Target, a pimeloyl-ACP methyl ester carboxylesterase from Kineococcus: MRFEERVVPVPGGELGVDVGPAGAATVLLLPGQSLGPEVLLGVGEDLAAAGSRVVVVHTRGTGRSRVEPGRWTTATFAEDAVAVLDALGVERAHVHGFSMGGRVATVLAARHPGRVARLVLGAGGPGGALEVPRDPQVTRGLRRTATPEGLRALRELFFTPGWIDANPAVAERFTPRGTPAARRAHHEASTGHDASALLAAITAPTLVLHGADDAMTPVGNAEVLAARIPGARLAVLPGARHGYLEEFRAEASALVAEFLR

Starting design, an 81-residue minibinder: MTKEQEELMEEIEELEIKLKEIKHKMHKAAHDLLMKILDRAGIDDPLDKGKYEKRLSAVFSRIHNAIVDLISLLRKIVEEM

Predicted complex (target, then binder):
């Protein structure tokens, strides 16, 4: 399977976008905080095999995107997603956001309901007053991702240790990308995210997908999303951490593909 | 960076964690009170509640930005040492 590399203009620069072969419907994939498009390779391959036209956005500050640093928000990233749909001539797409990309997807679906057909929120959260916060010790552990020990600790938030050891090339994809300034801007966007007032207005059919053992984003966040978005379905994967989309890829991709039929 | 600068950066990061935790507690407390006020006013529709929640969220967005500005200032001062 082959993706075409595209570039889409946005305020302050341009975004890299990977566009898959033609399919029955377009699925827009949004990566997490400081993560490149490679984290969604498995999801992208599985959705394309299921007949979707897959489009992966390189979030500003990552991948092939070249955008002036700034004070970005999840709303900034949601408008980027609209610019991608516009540039590709796609009026309406399914949207699957992972982690911070899930937070972005809630803003996109609420502010641009005519652009979103079905919504998949993976490992996301509502933000604001409704956020179920992670243990601060997890946040403290993330300060040292430039060291081998800190990077290993980060990977253990995504995957079980045995799985990391068995799948080192896949686990490596979940490495923070971008300049220090871009990574700080992503952190500020993620921690400043607040879609709590928007959730009731989401009209797209929604699947909320989350690992039960996610310590980076506690599963209570998925429960809040499912309770507040009208008609949302909740699927919690027992034993899965933040990286459920790879460690539990077969089950996760099957749930998404069935939901997007 | 010097060892002293690294130690100060760690203290700044700890301050940031604490300030964001305090902000969340403040936001949750204010939100819970807002819901009680709206309930007593007979405002039950989630979309109507959302309008008030949006106004509260705007206040906490400004607080978030002030925290970002404070942390940025401190980091800049340490970098200039």
């Amino acid at each position: 399977m082959r993706f075409e590399e595209r570039v889409v203009p946005v305020p302050g620069g341009e975004l890299g976008v990977d566009v898959g072969p033609a399919g029955a419907a377009t699925v827009l994939l949004l990566p997490g905080q400081s993560l490149g498009p490679e984290v969604l390779l498995g999801v992208g391959e599985d959705l394309a095999a299921a007949g979707s036209r897959v489009v992966v956005v390189h979030t500003r500050g990552t991948g092939r995107s070249r955008v002036e640093p700034g004070r970005w928000t999840t709303a900034t990233f949601a408008e980027d997603a609209v610019a991608v749909l516009d540039a590709l001539g796609v009026e309406r797409a399914h949207v699957h956001g992972f982690s911070m990309g899930g937070r972005v997807a809630t803003v996109l679906a609420a502010r641009h309901p005519g652009r979103v057909a079905r919504l998949v929120l993976g490992a996301g959260g509502p933000g604001g007053a409704l956020e179920v916060p992670r243990d601060p010790q997890v946040t403290r552990g993330l300060r040292r991702t430039a060291t081998p020990e800190g990077l290993r600790a980060l990977r253990e938030l995504f995957f079980t240790p045995g799985w990391i050891d068995a799948n080192p090339a896949v686990a490596e994809r979940f490495t923070p990308r971008g300049t220090p300034a871009a990574r700080r801007a992503h952190h500020e966007a993620s921690t400043g995210h607040d879609a709590s007032a928007l959730l009731a207005a989401i009209t797209a059919p929604t699947l909320v997908l989350h690992g039960a053992d996610d310590a980076m984003t506690p599963v209570g966040n998925a429960e809040v999303l499912a309770a507040r978005i009208p008609g949302a379905r909740l699927a919690v994967l027992p034993g899965a951490r933040h990286g459920y989309l790879e460690e539990f890829r077969a089950e996760a991709s099957a749930l998404v593909a069935e939901f997007l039929r | 960076m010097t060892k002293e600068q690294e130690e100060l950066m760690e203290e700044i990061e700890e301050l940031e964690i604490k300030l964001k935790e305090i902000k969340h507690k403040m936001h949750k407390a204010a939100h819970d009170l807002l819901m009680k006020i709206l309930d007593r006013a007979g405002i039950d529709d989630p979309l109507d509640k959302g309008k008030y929640e949006k106004r509260l969220s705007a206040v906490f967005s400004r607080i978030h930005n002030a925290i970002v500005d404070l942390i940025s200032l401190l980091r800049k001062i340490v970098e200039e040492m």

The binder lays two helices across the target. Helix 1 runs past target R143, R140 and P136 to the G128–P133 loop, while helix 2 meets target R71, E188 and the D194–A201 stretch. All structures and binding changes here are computed predictions, not observations. Edits name binder residues, and the partners they touch are the target's.

## Mutant 1

S57, on helix 2, hydrogen-bonds to target D194. Would S57T compromise the binder's hold?

Result: Yes, the predicted hold weakens. Threonine keeps the bond and adds packing against D194, so the contacts do not explain the loss. S57 stays.

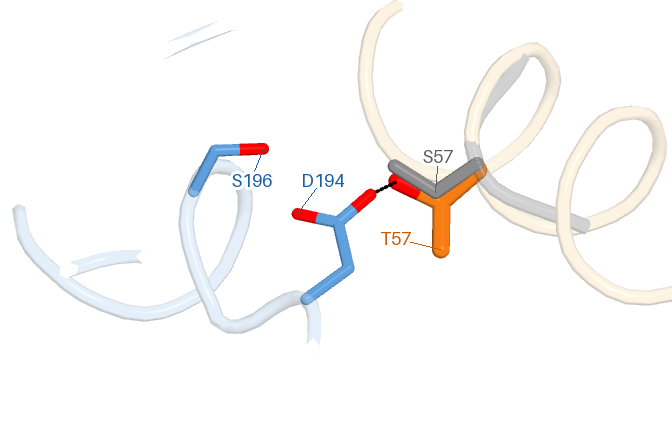
S57T beside target D194 and S196, with the old side chain gray, the new one orange and target residues blue. The close-ups each come from a single predicted structure, whose polar contacts are dashed; some don't hold up in repeat predictions, and the text doesn't count them.

## Mutant 2

E14 forms a salt bridge with target R140, H27 rests on G128 and A129, and H64 bonds to the E188 backbone and touches G192. Should E14Y+H27F+H64S be a priority to make?

Result: No, predicted binding falls sharply, with no reliable placement on the target. Losing a charge pair and shortening residue 64 may both contribute, but the edits cannot be separated.

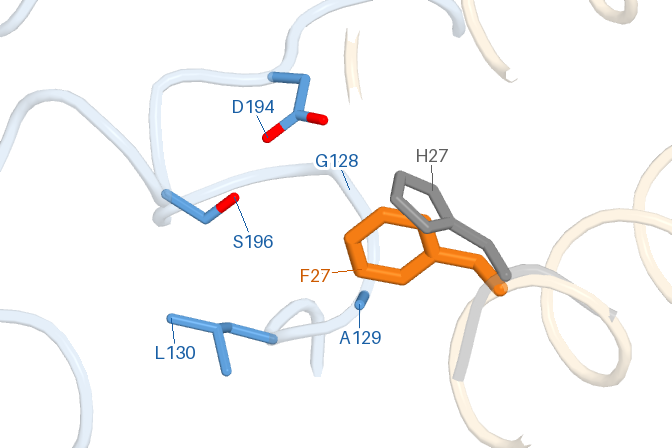
H27F, overlaid on the earlier design's pose, near target G128, A129 and L130.

## Mutant 3

E14 pairs with target R140, K20 hydrogen-bonds to H187 and T191, and L47 lies against A200 and A201. How does E14P+K20Q+L47K compare with the best design so far?

Result: It falls far short in predicted affinity, and its position is uncertain. Proline may disrupt helix 1, and lysine is probably a poor partner for two alanines.

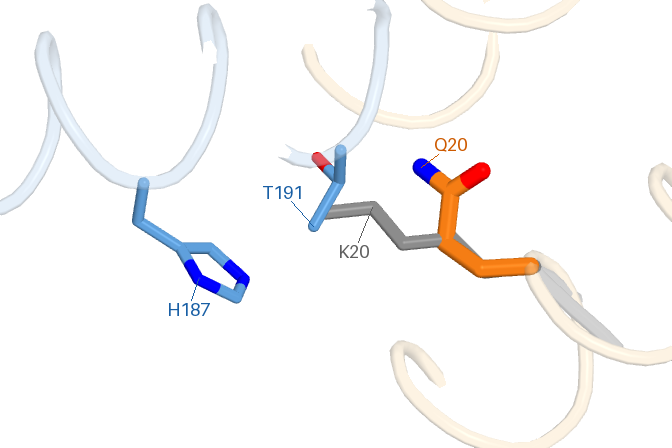
K20Q, overlaid on the earlier design's pose, with target H187 and T191.

## Mutant 4

On helix 1, E13 leans on target R143 and K28 only grazes A129. How does E13D+K28R change binding?

Result: It boosts predicted binding, and both edits carry forward. D13 adds a salt bridge to R143, and R28 hydrogen-bonds to the A129 backbone. Binder K20 also pairs with target E188. The shorter acid may align better with R143, and arginine offers more hydrogen-bond donors than lysine, so either could be responsible.

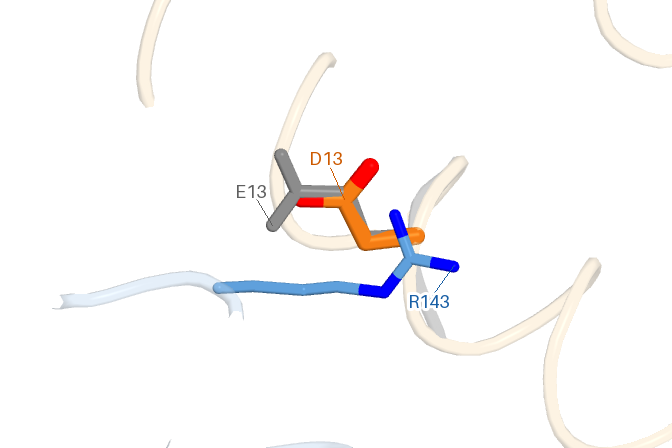
E13D beside target R143.

## Mutant 5

E53, on helix 2, sits against target A197. Is there any binding benefit from E53Y?

Result: None; here it is a large predicted liability. No dependable bound arrangement emerges, leaving no contacts to explain why.

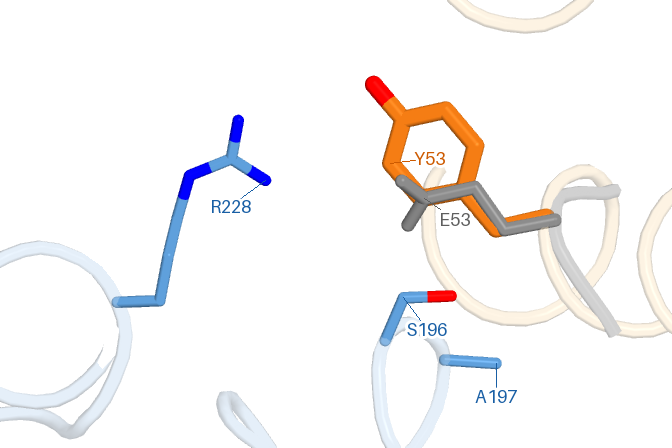
E53Y with target S196, A197 and R228.

## Mutant 6

H31 touches target A129, D44 lies in a binder loop without a lasting target contact, and E53 meets A197. Would H31F+D44K+E53Y compromise the hold?

Result: Yes, the predicted hold is much weaker, and the binder cannot be placed with confidence. E53Y already does this alone, so little can be inferred about the other edits.

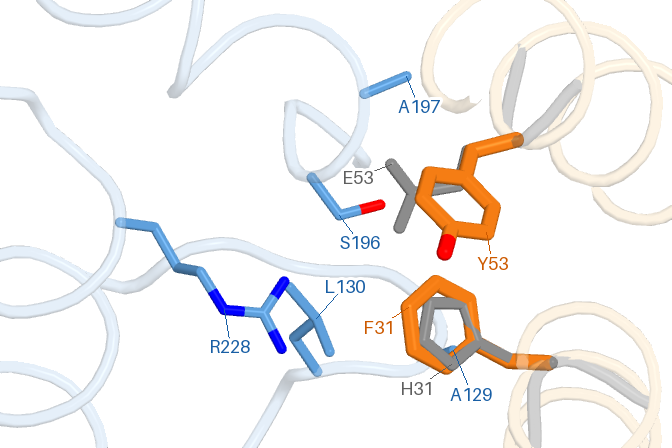
H31F and E53Y, overlaid on the earlier design's pose, near target A129, L130, S196 and A197.

## Mutant 7

With D44 left alone, the contacts in question are H31 on target A129 and E53 on A197. Should H31F+E53Y be a priority?

Result: No, predicted binding again drops steeply and the placement is unresolved. The loss therefore does not need D44K, and H31F does not offset E53Y.

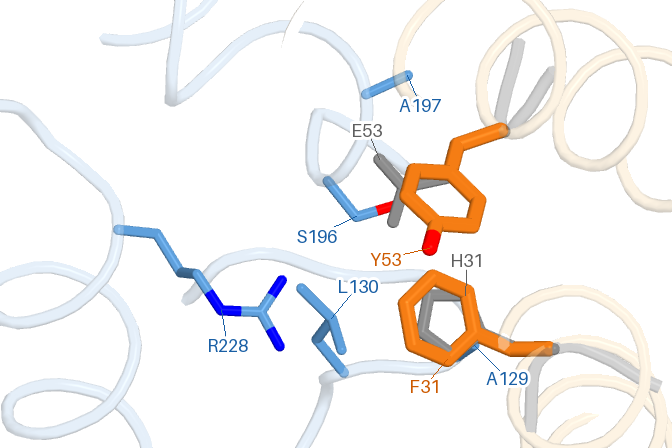
H31F and E53Y, overlaid on the earlier design's pose, with target A129, L130, S196, A197 and R228.

## Mutant 8

Three binder residues bond to the target backbone: H24 at G128 and E131, R28 at A129, and H64 at E188. How does H24F+R28I+H64N compare with the best design so far?

Result: Its predicted affinity is far lower. F24 lies on E131 and P133, I28 touches A129, and N64 just brushes G192. All those backbone bonds vanish, as does the bond from binder K20 to target H187. Nonpolar side chains cannot replace hydrogen bonds to the loop, and asparagine may be too short.

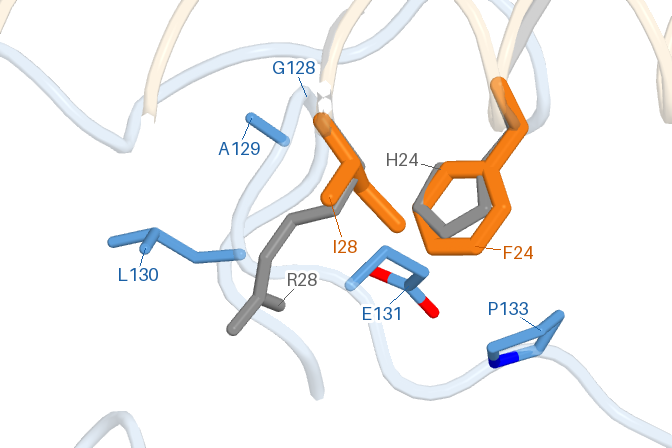
H24F and R28I along the target loop from G128 to P133.

## Mutant 9

D13 forms a salt bridge with target R143, and E14 with R140. How does D13A+E14D change binding?

Result: It erodes predicted binding. A13 still touches R143 but has no charge, and D14 switches to R143, giving up R140. The bridge from binder K20 to target E188 also goes. One acid for each arginine probably serves better.

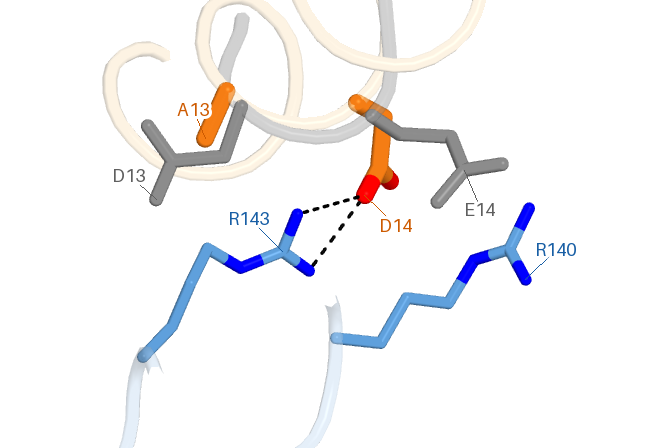
D13A and E14D with target R140 and R143.

## Mutant 10

K20 bonds to target H187 and T191 and pairs with E188, H31 touches A129, and E53 meets A197. Is there any binding benefit from K20Y+H31F+E53Y?

Result: Yes, a predicted benefit, and all three edits carry forward. Y20 gives up the lysine's polar bonds but packs against T191. F31 covers A129 and L130, Y53 covers S196 and A197, and binder S57 gains a bond to target S196.

Only K20Y separates this from mutant 7, so it makes the difference in this combination, though it is untested alone. Its ring may seat the binder so that the other two rings can lie against the surface.

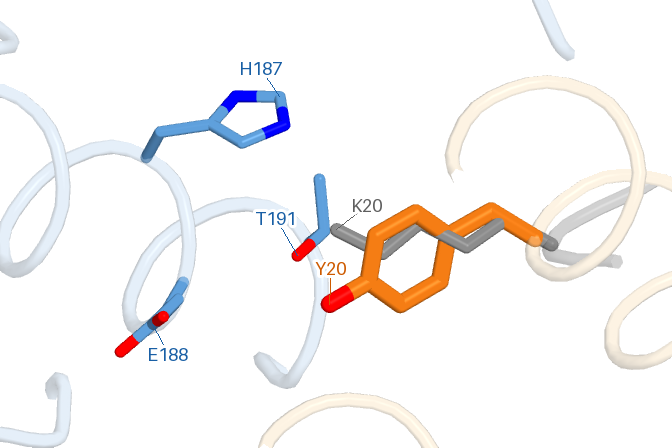
K20Y with target H187, E188 and T191.

## Mutant 11

F31 covers target A129 and L130, K54 skims A197, and H64 bonds to the E188 backbone while touching T191 and G192. Would F31M+K54I+H64N compromise the hold?

Result: Yes, the predicted hold loosens greatly. M31 loses L130, I54 remains marginal, and N64 loses the backbone bond and most of its packing. Binder L47 also leaves target A200 and A201, suggesting that helix 2 is less well seated.

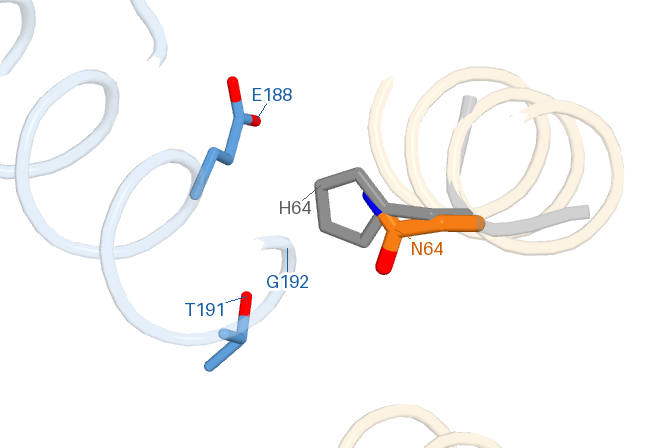
H64N with target E188, T191 and G192.

## Mutant 12

I17 nestles against target T139 and R140, H24 bonds to the E131 backbone, and S57 bonds to D194 and S196. Should I17Y+H24Y+S57H be a priority?

Result: No, predicted binding falls heavily, with no trustworthy docking position. Each replacement is larger, so crowding is plausible, but no single edit can be blamed.

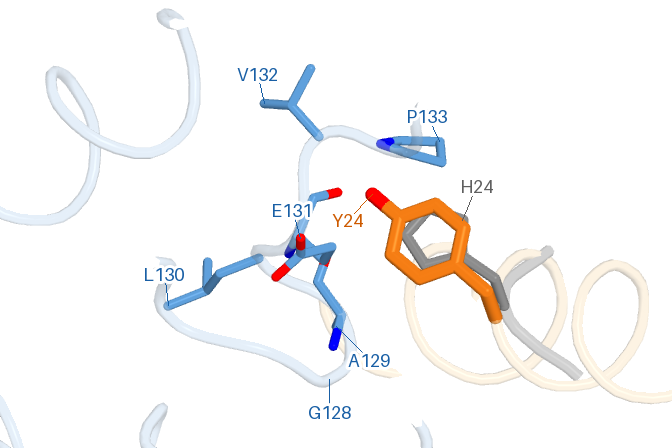
H24Y, overlaid on the earlier design's pose, along target G128 to P133.

## Mutant 13

E16 now pairs with target R143, E21 rests on P136, and K54 skims A197. How does E16H+E21L+K54E compare with the best design so far?

Result: It falls short in predicted affinity. H16 loses the salt bridge and hardly reaches H187, while L21 and E54 keep much the same contacts. Binder Y53 also slips off target S196. The missing charge pair is a plausible cause.

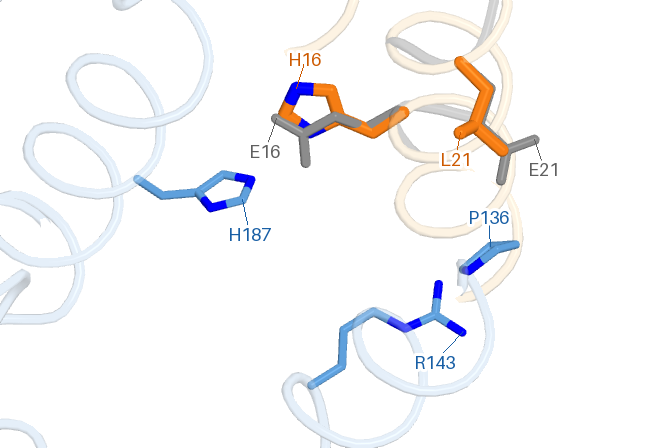
E16H and E21L with target P136, R143 and H187.

## Mutant 14

G50, on helix 2, makes only glancing contact with target A197. How does G50A change binding?

Result: It boosts predicted binding and carries forward. The added methyl group packs against A197, probably filling a small gap. Alanine also favors a helix more than glycine does.

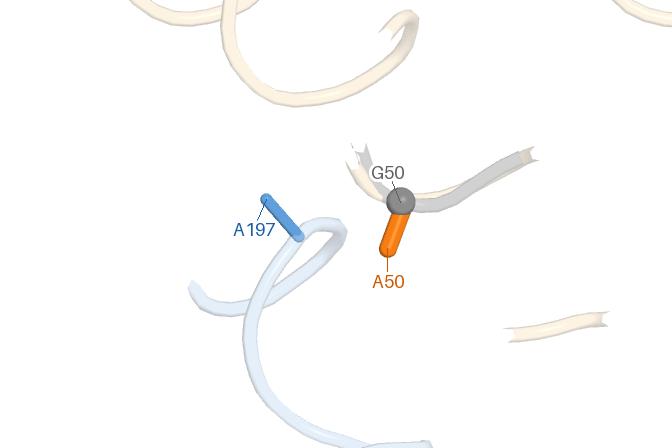
G50A beside target A197.

## Mutant 15

L47 lies against target A200 and A201, and D69 forms a salt bridge with R71. Is there any binding benefit from L47P+D69F?

Result: None; it is a large predicted liability. Neither new residue keeps a stable target contact. Binder A50 also leaves target A197, and binder H24 loses its bond to E131. Removing a nonpolar anchor and a charge pair likely unsettles the wider interface.

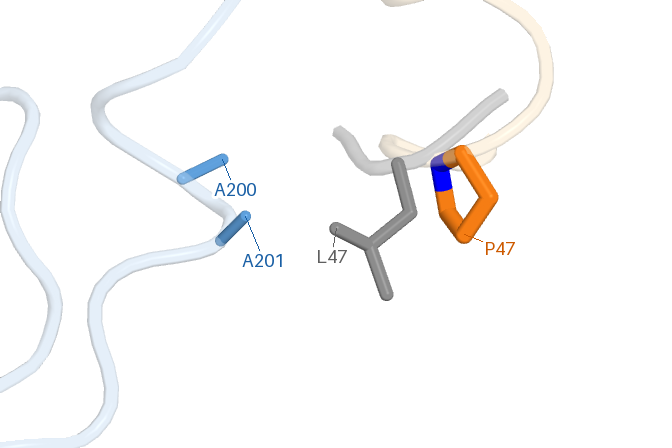
L47P with target A200 and A201.

## What this target wants

The best design overall is mutant 14, carrying E13D+K20Y+K28R+H31F+G50A+E53Y. Its interface is confidently modelled, and it is predicted to bind far better than the start.

Final sequence: MTKEQEELMEEIDELEIKLYEIKHKMHRAAFDLLMKILDRAGIDDPLDKAKYYKRLSAVFSRIHNAIVDLISLLRKIVEEM

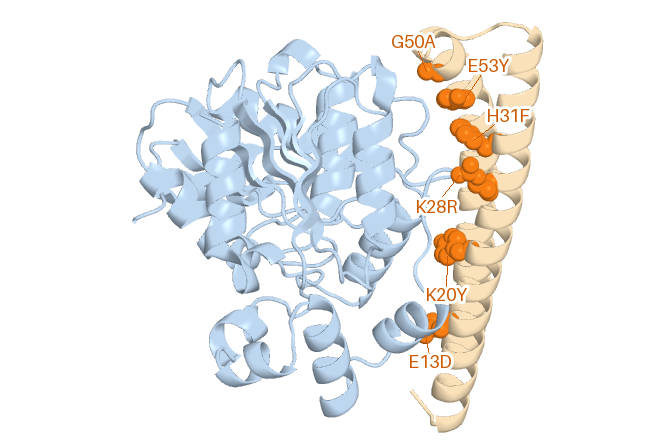
The final complex, with the target pale blue, the binder pale orange and side chains that differ from the start as orange spheres.

The predictions favor acids facing the target's arginines: binder D13 and E16 at R143, E14 at R140, and D69 at R71. They favor hydrogen-bond donors facing its backbone: H24 and R28 along the G128–E131 loop, and H64 at E188. Small, polar S57 suits target D194.

For packing, they favor binder I17 against target T139 and R140, L47 against A200 and A201, and A50 against A197. Aromatic Y20, F31 and Y53 are favored as a set.

They argue against Y53 without Y20, threonine at 57, prolines in the helices, and replacements that give up the backbone bonds or salt bridges of the residues above. Most of these lessons come from combined edits, so they are firmer for the groups than for any one position.